Q: What is the target, and where does the binder sit?

A: It is a stress-response A/B barrel domain-containing protein from Phycisphaerae. The site combines a helical surface with hydrophobic side chains from neighbouring strands. All structures and binding outcomes here are computed, not measured.

Q: The target sequence is: MMNQSRTTWILMSLVATVLAVGCTPSRPARINHIVFFKLKNPEDRAELIADCDRDLAGIPGVTSYFCGIHGDYGRDIVDSNYDVGFYVGFETDEAYENYLTDPRHVAVVQKWKPRWEWIRIADVIDDSP

The starting design, a 91-residue minibinder, is: SKLSPIEALGAALKAYNMSEKVDNPDEIVDLVYTDLDGKTKTERMSQKDAYRAGAFILLKNYGVTFDGKLFKDMSESEAKKTFLDFRDTLI

The two are predicted to dock like this:
Amino acid sequence: MMNQSRTTWILMSLVATVLAVGCTPSRPARINHIVFFKLKNPEDRAELIADCDRDLAGIPGVTSYFCGIHGDYGRDIVDSNYDVGFYVGFETDEAYENYLTDPRHVAVVQKWKPRWEWIRIADVIDDSP
Amino acid sequence: SKLSPIEALGAALKAYNMSEKVDNPDEIVDLVYTDLDGKTKTERMSQKDAYRAGAFILLKNYGVTFDGKLFKDMSESEAKKTFLDFRDTLI
């Protein structure tokens, strides 16, 4: 009875150890291109998100993507003075440069430039091995 | 085949960006192009200037517009400012 309890405990500990090997999140990209939009008409948020989803996310060289609205979790330090947050990731400078001049991207910029109040762009380089 | 206006704008942006990256920017080259009347022209200029001229030829010849205004109908200074302002706002 004692020996079976110790054997059972050791086996459960070994199984728990093996199952406890978790995954860490991977880094999404080397070049992380982040854009915040303030729209002249905030009701246009859904249309902008749909255009980005349809026309930008699939441009060759984009390896990661999101597009959405600001989150409200009741924290005053969090910037909420924008309508849409947009992100694309690239692995190479060439992929980023090709994205900027791709006709799909240029068309989105032509449509939306007269409809945004301001944009703010940040490029974050993550050269981690 | 024929470029759409949006494809021509993309190509013009690439050509202008290349003008900033050429290894031999002062090397004199022949720019061969078709003008608005459909006539072939050859002009000699620096390689840097040839890329920039090529960009603006694309914008003029393929009916590119900015805010509903044809690039070919703009003055030279208005055209340059409009194109560069657009390039500065790519997302």

Each mutation is made on the best design so far, the template. What does M18K do?

A: Met18, in the binder's first helix, has no steady target contact. The design ranks about the same, and the template stays. Lys18 makes no steady contact either, which probably explains why the added charge matters little.

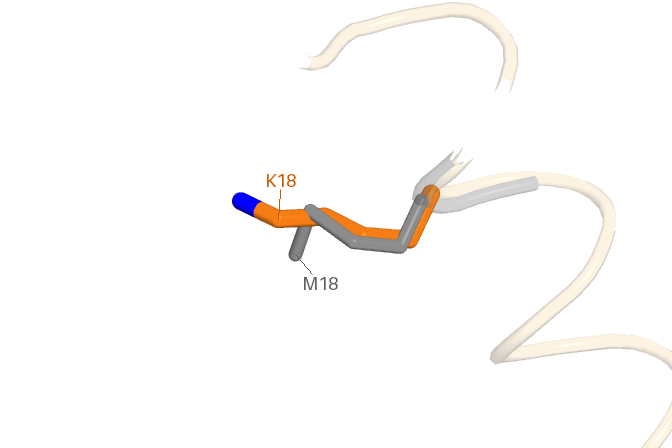
M18K, with the old side chain gray and the new one orange; target residues, blue in other close-ups, are too distant to be drawn. These views use one predicted model apiece and draw its polar contacts as dashes; the description keeps to bonds found in a majority of the models.

Q: What about L13M, in the same helix?

A: Leu13 rests against the target's Thr101 and Val106. Methionine is predicted to diminish binding sharply, and the binder has no reliable placement. Branched leucine may fit here better than a longer, more flexible chain.

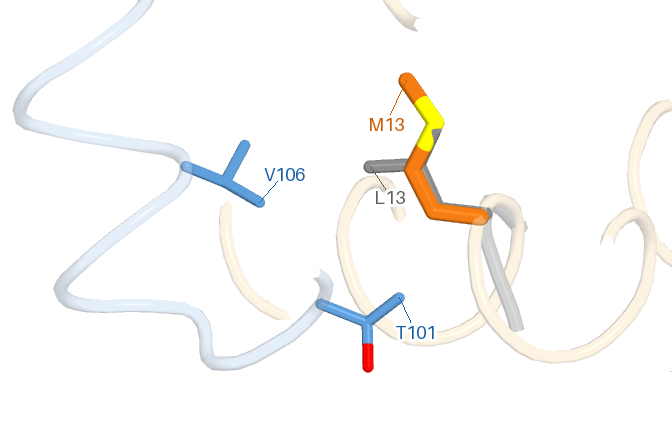
L13M beside target Thr101 and Val106.

Q: And D85L?

A: Asp85, in the binder's third helix, only grazes target Lys113. This design comes out far behind in the prediction, with its pose uncertain. Removing a negative charge near that lysine may cost a useful attraction.

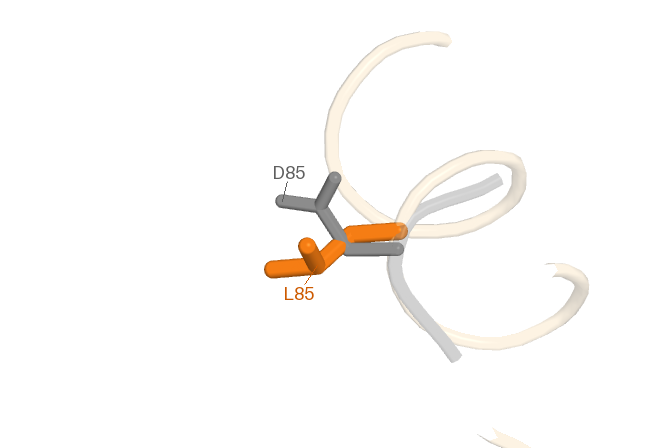
D85L laid onto the template's pose, with no target residue close enough to be drawn.

Q: How does E7D fare?

A: Glu7, in the binder's first helix, lies against target Pro103. The ranking is essentially unchanged, so glutamate stays. The shorter Asp7 hardly reaches the proline but keeps the charge, suggesting that close packing here is dispensable.

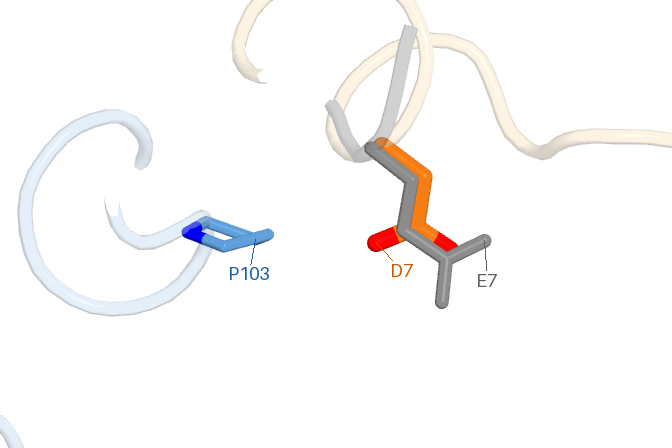
E7D beside target Pro103.

Q: What happens with F66W?

A: Phe66, in a binder loop, just brushes target Gln110. The design ranks worse. Trp66 contacts both Gln110 and Lys113 of the target, but binder Leu13 loses target Val106. The larger ring may shift the binder, gaining contact in one place at the expense of another.

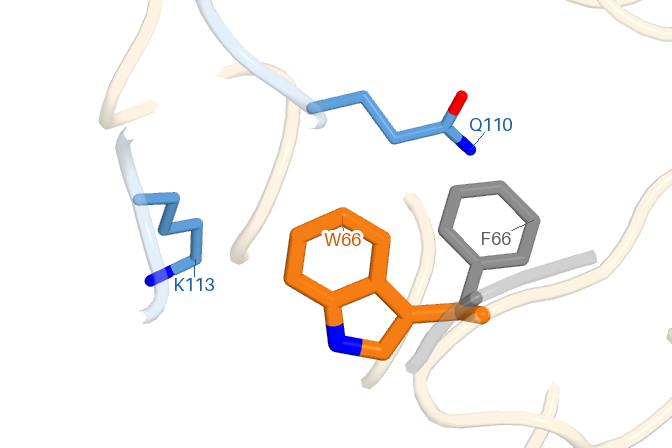
F66W with target Gln110 and Lys113.

Q: And F86H?

A: The binder's Phe86, in its third helix, sits against target Val106, Val109 and Gln110. Histidine ranks far worse and leaves no dependable pose. Its smaller, more polar ring is probably a poor partner for the valines.

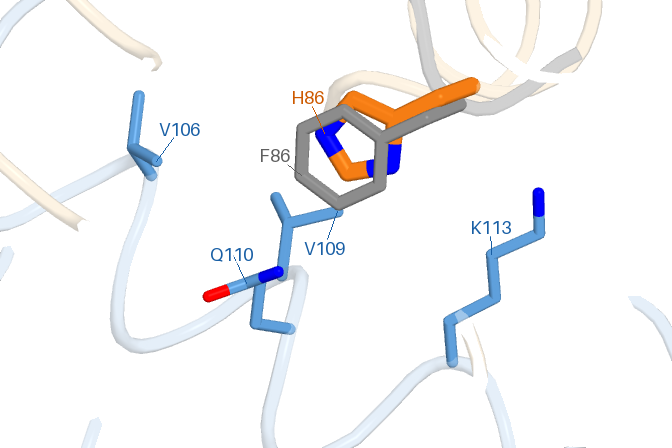
F86H with target Val106, Val109, Gln110 and Lys113.

Q: What does L90R do?

A: Leu90, in the binder's C-terminal tail, touches target Leu100, His105 and Val109. Arginine is predicted to diminish binding. It keeps Leu100 and His105 but loses Val109, while binder Leu13 loses target Val106. A charged tip seems ill suited to this largely nonpolar patch.

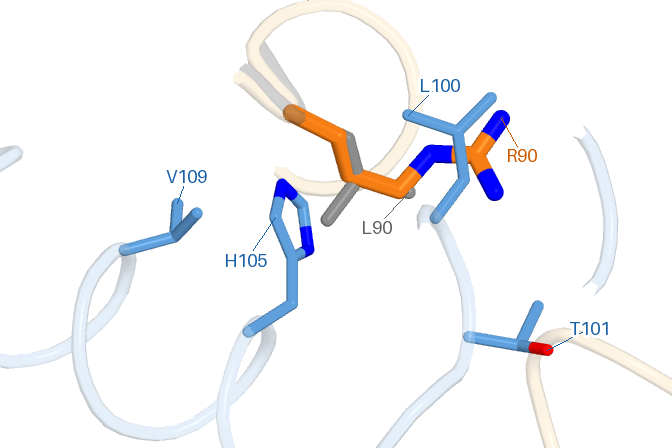
L90R with target Leu100, Thr101, His105 and Val109.

Q: What about I91Y?

A: Ile91, the binder's terminal residue, nestles among target Val35, Phe37, His105, Val109 and Trp116, with backbone hydrogen bonds to Tyr99 and His105. The design comes out ahead in the prediction and becomes the template.

Tyr91 keeps those hydrogen bonds and adds another backbone bond, to target His33. It still lies against Val35, Phe37, Val109 and Trp116, and now also reaches the target's Cys52, Leu56 and Phe86. The longer aromatic side chain probably fills a hydrophobic pocket that isoleucine only partly occupies.

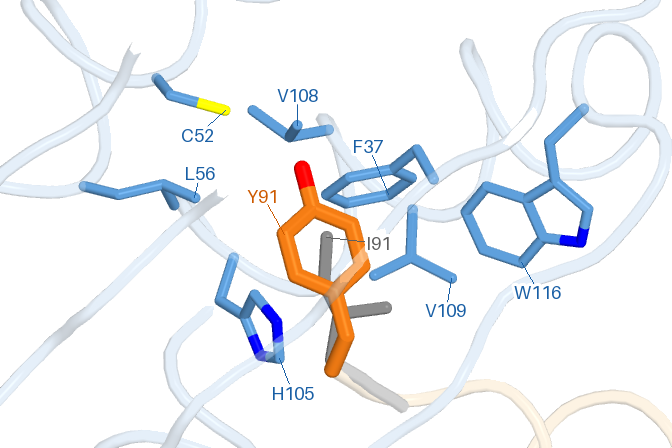
I91Y among target Phe37, Cys52, Leu56, His105, Val109 and Trp116.

Q: With Tyr91 in place, how does E7R fare?

A: Binder Glu7 still leans on target Pro103. Arginine ranks much worse, and the binder cannot be placed with confidence. Since aspartate is tolerated on the earlier template, the reversed charge or the extra length is the likely cause.

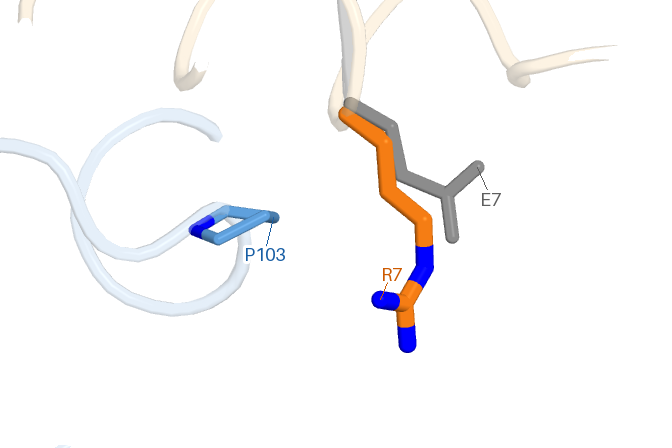
E7R laid onto the template's pose, near target Pro103.

Q: And L90K?

A: Binder Leu90 covers target Leu100, His105 and Val109. Lysine falls far behind in the prediction, with no trustworthy pose. Together with arginine, it suggests that this patch disfavors a positive charge.

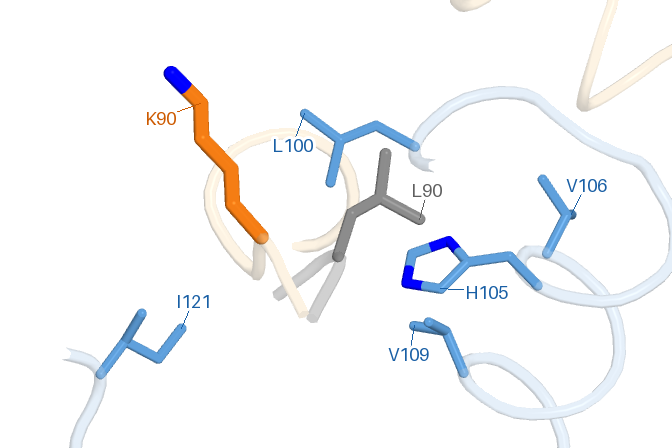
L90K with target Leu100, His105, Val106, Val109 and Ile121.

Q: What happens with G10W?

A: Gly10, in the binder's first helix, lightly touches target Thr101 and Val106. The mutation is predicted to diminish binding greatly, and no clear binding arrangement emerges. Glycine probably lets the helix approach the target closely, leaving no room for tryptophan.

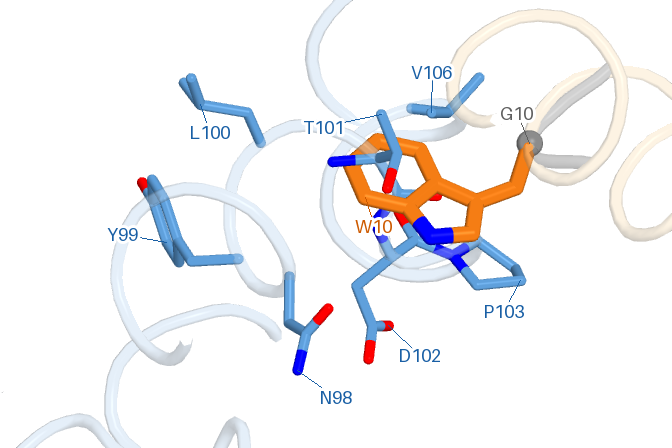
G10W laid onto the template's pose, with target residues including Thr101, Pro103 and Val106.

Q: What about T89S?

A: Thr89, in the binder's third helix, contacts target Lys113 and Trp116. Serine ranks better and joins Tyr91 in the template. It touches the same residues, so those contacts do not explain the gain. Dropping a methyl group may ease crowding beside the tail.

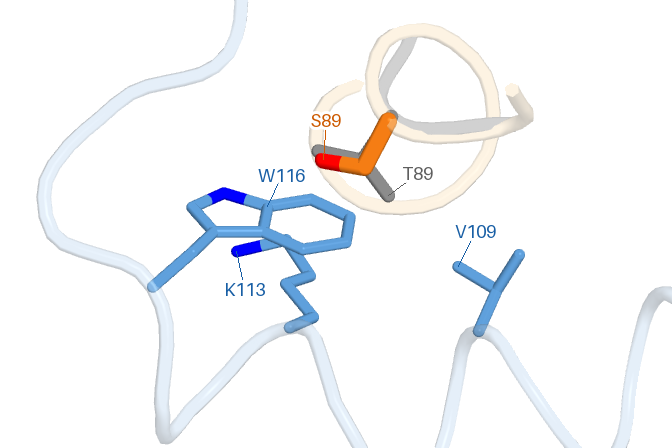
T89S with target Val109, Lys113 and Trp116.

Q: And S89V, at the same position?

A: Ser89 sits against target Lys113 and Trp116. Valine comes out far behind in the prediction. It keeps both contacts and adds target Ile119, but the template's salt bridge from binder Asp85 to Lys113 is lost, and Tyr91 no longer touches target Cys52. Valine is branched like threonine and lacks a hydroxyl, so a small polar residue may best let its neighbours settle.

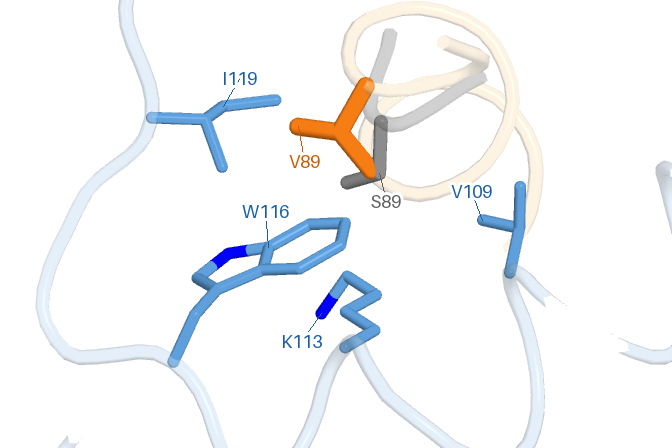
S89V with target Val109, Lys113, Trp116 and Ile119.

Q: What does K14L do?

A: Lys14, in the binder's first helix, rests on target Thr101. The design ranks far worse. Leu14 still touches Thr101, so the contacts leave the drop unexplained.

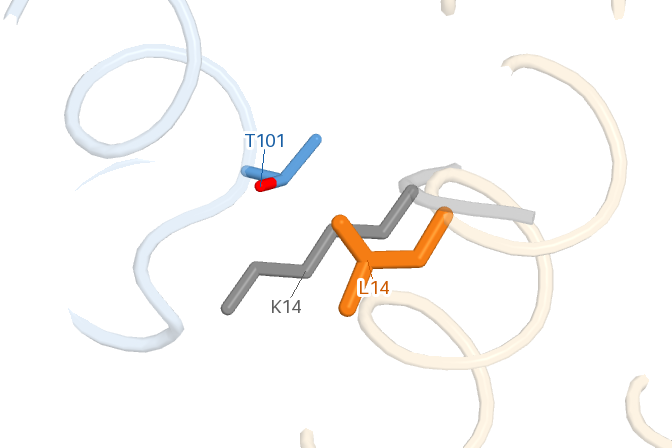
K14L beside target Thr101.

Q: And K14T?

A: Again the mutation replaces the lysine lying against target Thr101. It is predicted to diminish binding, even though Thr14 forms a hydrogen bond to that residue. Both replacements remove lysine's charge and reach, either of which may matter.

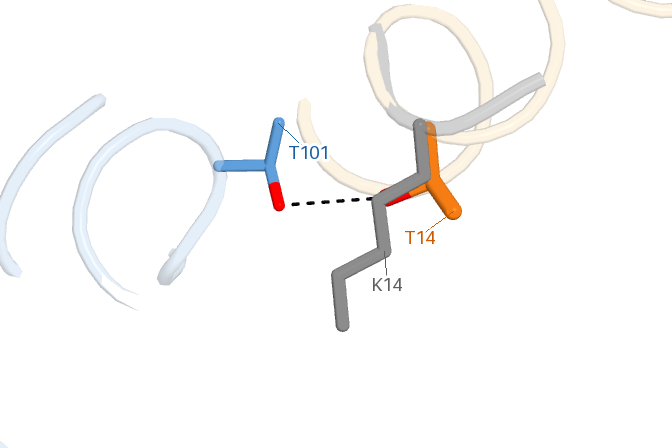
K14T beside target Thr101.

Q: How does F86A fare?

A: Binder Phe86 spans target Val106, Val109 and Gln110. Alanine lands far behind in the prediction, with the pose unresolved. As with histidine, the likely cause is the loss of a large nonpolar ring over the valines.

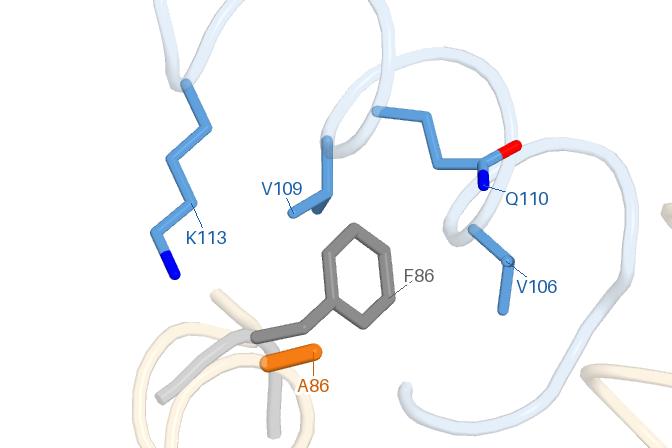
F86A with target Val106, Val109, Gln110 and Lys113.

Q: What about L90M?

A: Binder Leu90 meets target Leu100, His105 and Val109. Methionine is predicted to boost binding and is carried forward. Met90 keeps those contacts and adds target Val106, which also gains binder Ile6 while losing binder Leu13. A flexible, uncharged chain probably follows this patch well, offering reach without the charge of lysine or arginine.

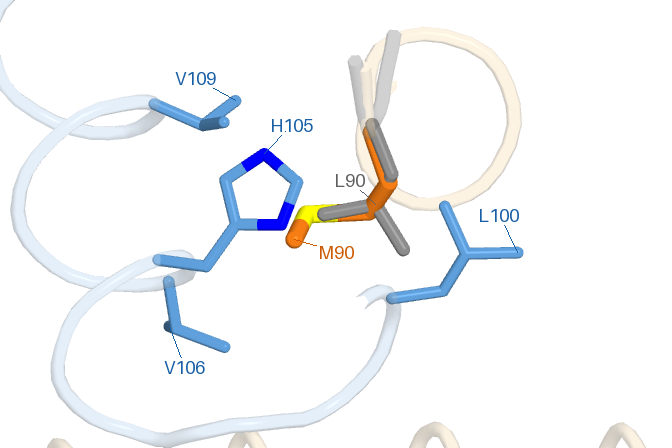
L90M with target Leu100, His105, Val106 and Val109.

Q: Which design is best overall?

A: The one combining I91Y, T89S and L90M. It ranks far better than the start, and its interface is predicted with confidence. Its sequence is: SKLSPIEALGAALKAYNMSEKVDNPDEIVDLVYTDLDGKTKTERMSQKDAYRAGAFILLKNYGVTFDGKLFKDMSESEAKKTFLDFRDSMY

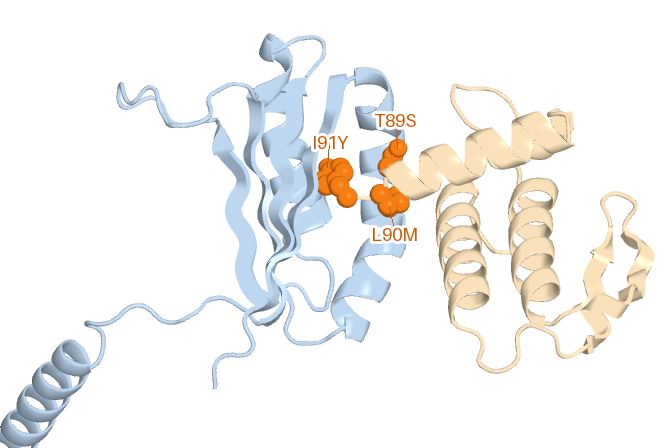
The final complex, with the target pale blue, the binder pale orange and the side chains changed by T89S, L90M and I91Y as orange spheres.

Q: What does this target want from a binder?

A: The predictions favor a tail anchored in the hydrophobic pocket. Binder Tyr91 reaches target Cys52 and Leu56, with backbone hydrogen bonds to His33, Tyr99 and His105. Nearby on the binder, they favor flexible, nonpolar Met90, small, polar Ser89, aromatic Phe86 over the target's valines, and acidic Asp85 paired with target Lys113.

Along the binder's first helix, they favor an acidic residue at position 7, tiny Gly10, branched Leu13 and long, charged Lys14. Binder Ile6 and Leu9 add packing, Lys21 forms a salt bridge with target Glu97, and Thr65 makes a backbone hydrogen bond to target Gln110, though no mutation tests these.

The predictions argue against positive charge at binder positions 7 and 90, tryptophan at 10 or 66, a smaller side chain at 86, and hydrophobic replacements at 14, 85 or 89. Extra contact alone is a poor guide: Trp66 and Val89 each touch more of the target, yet both designs lose contacts elsewhere and rank worse.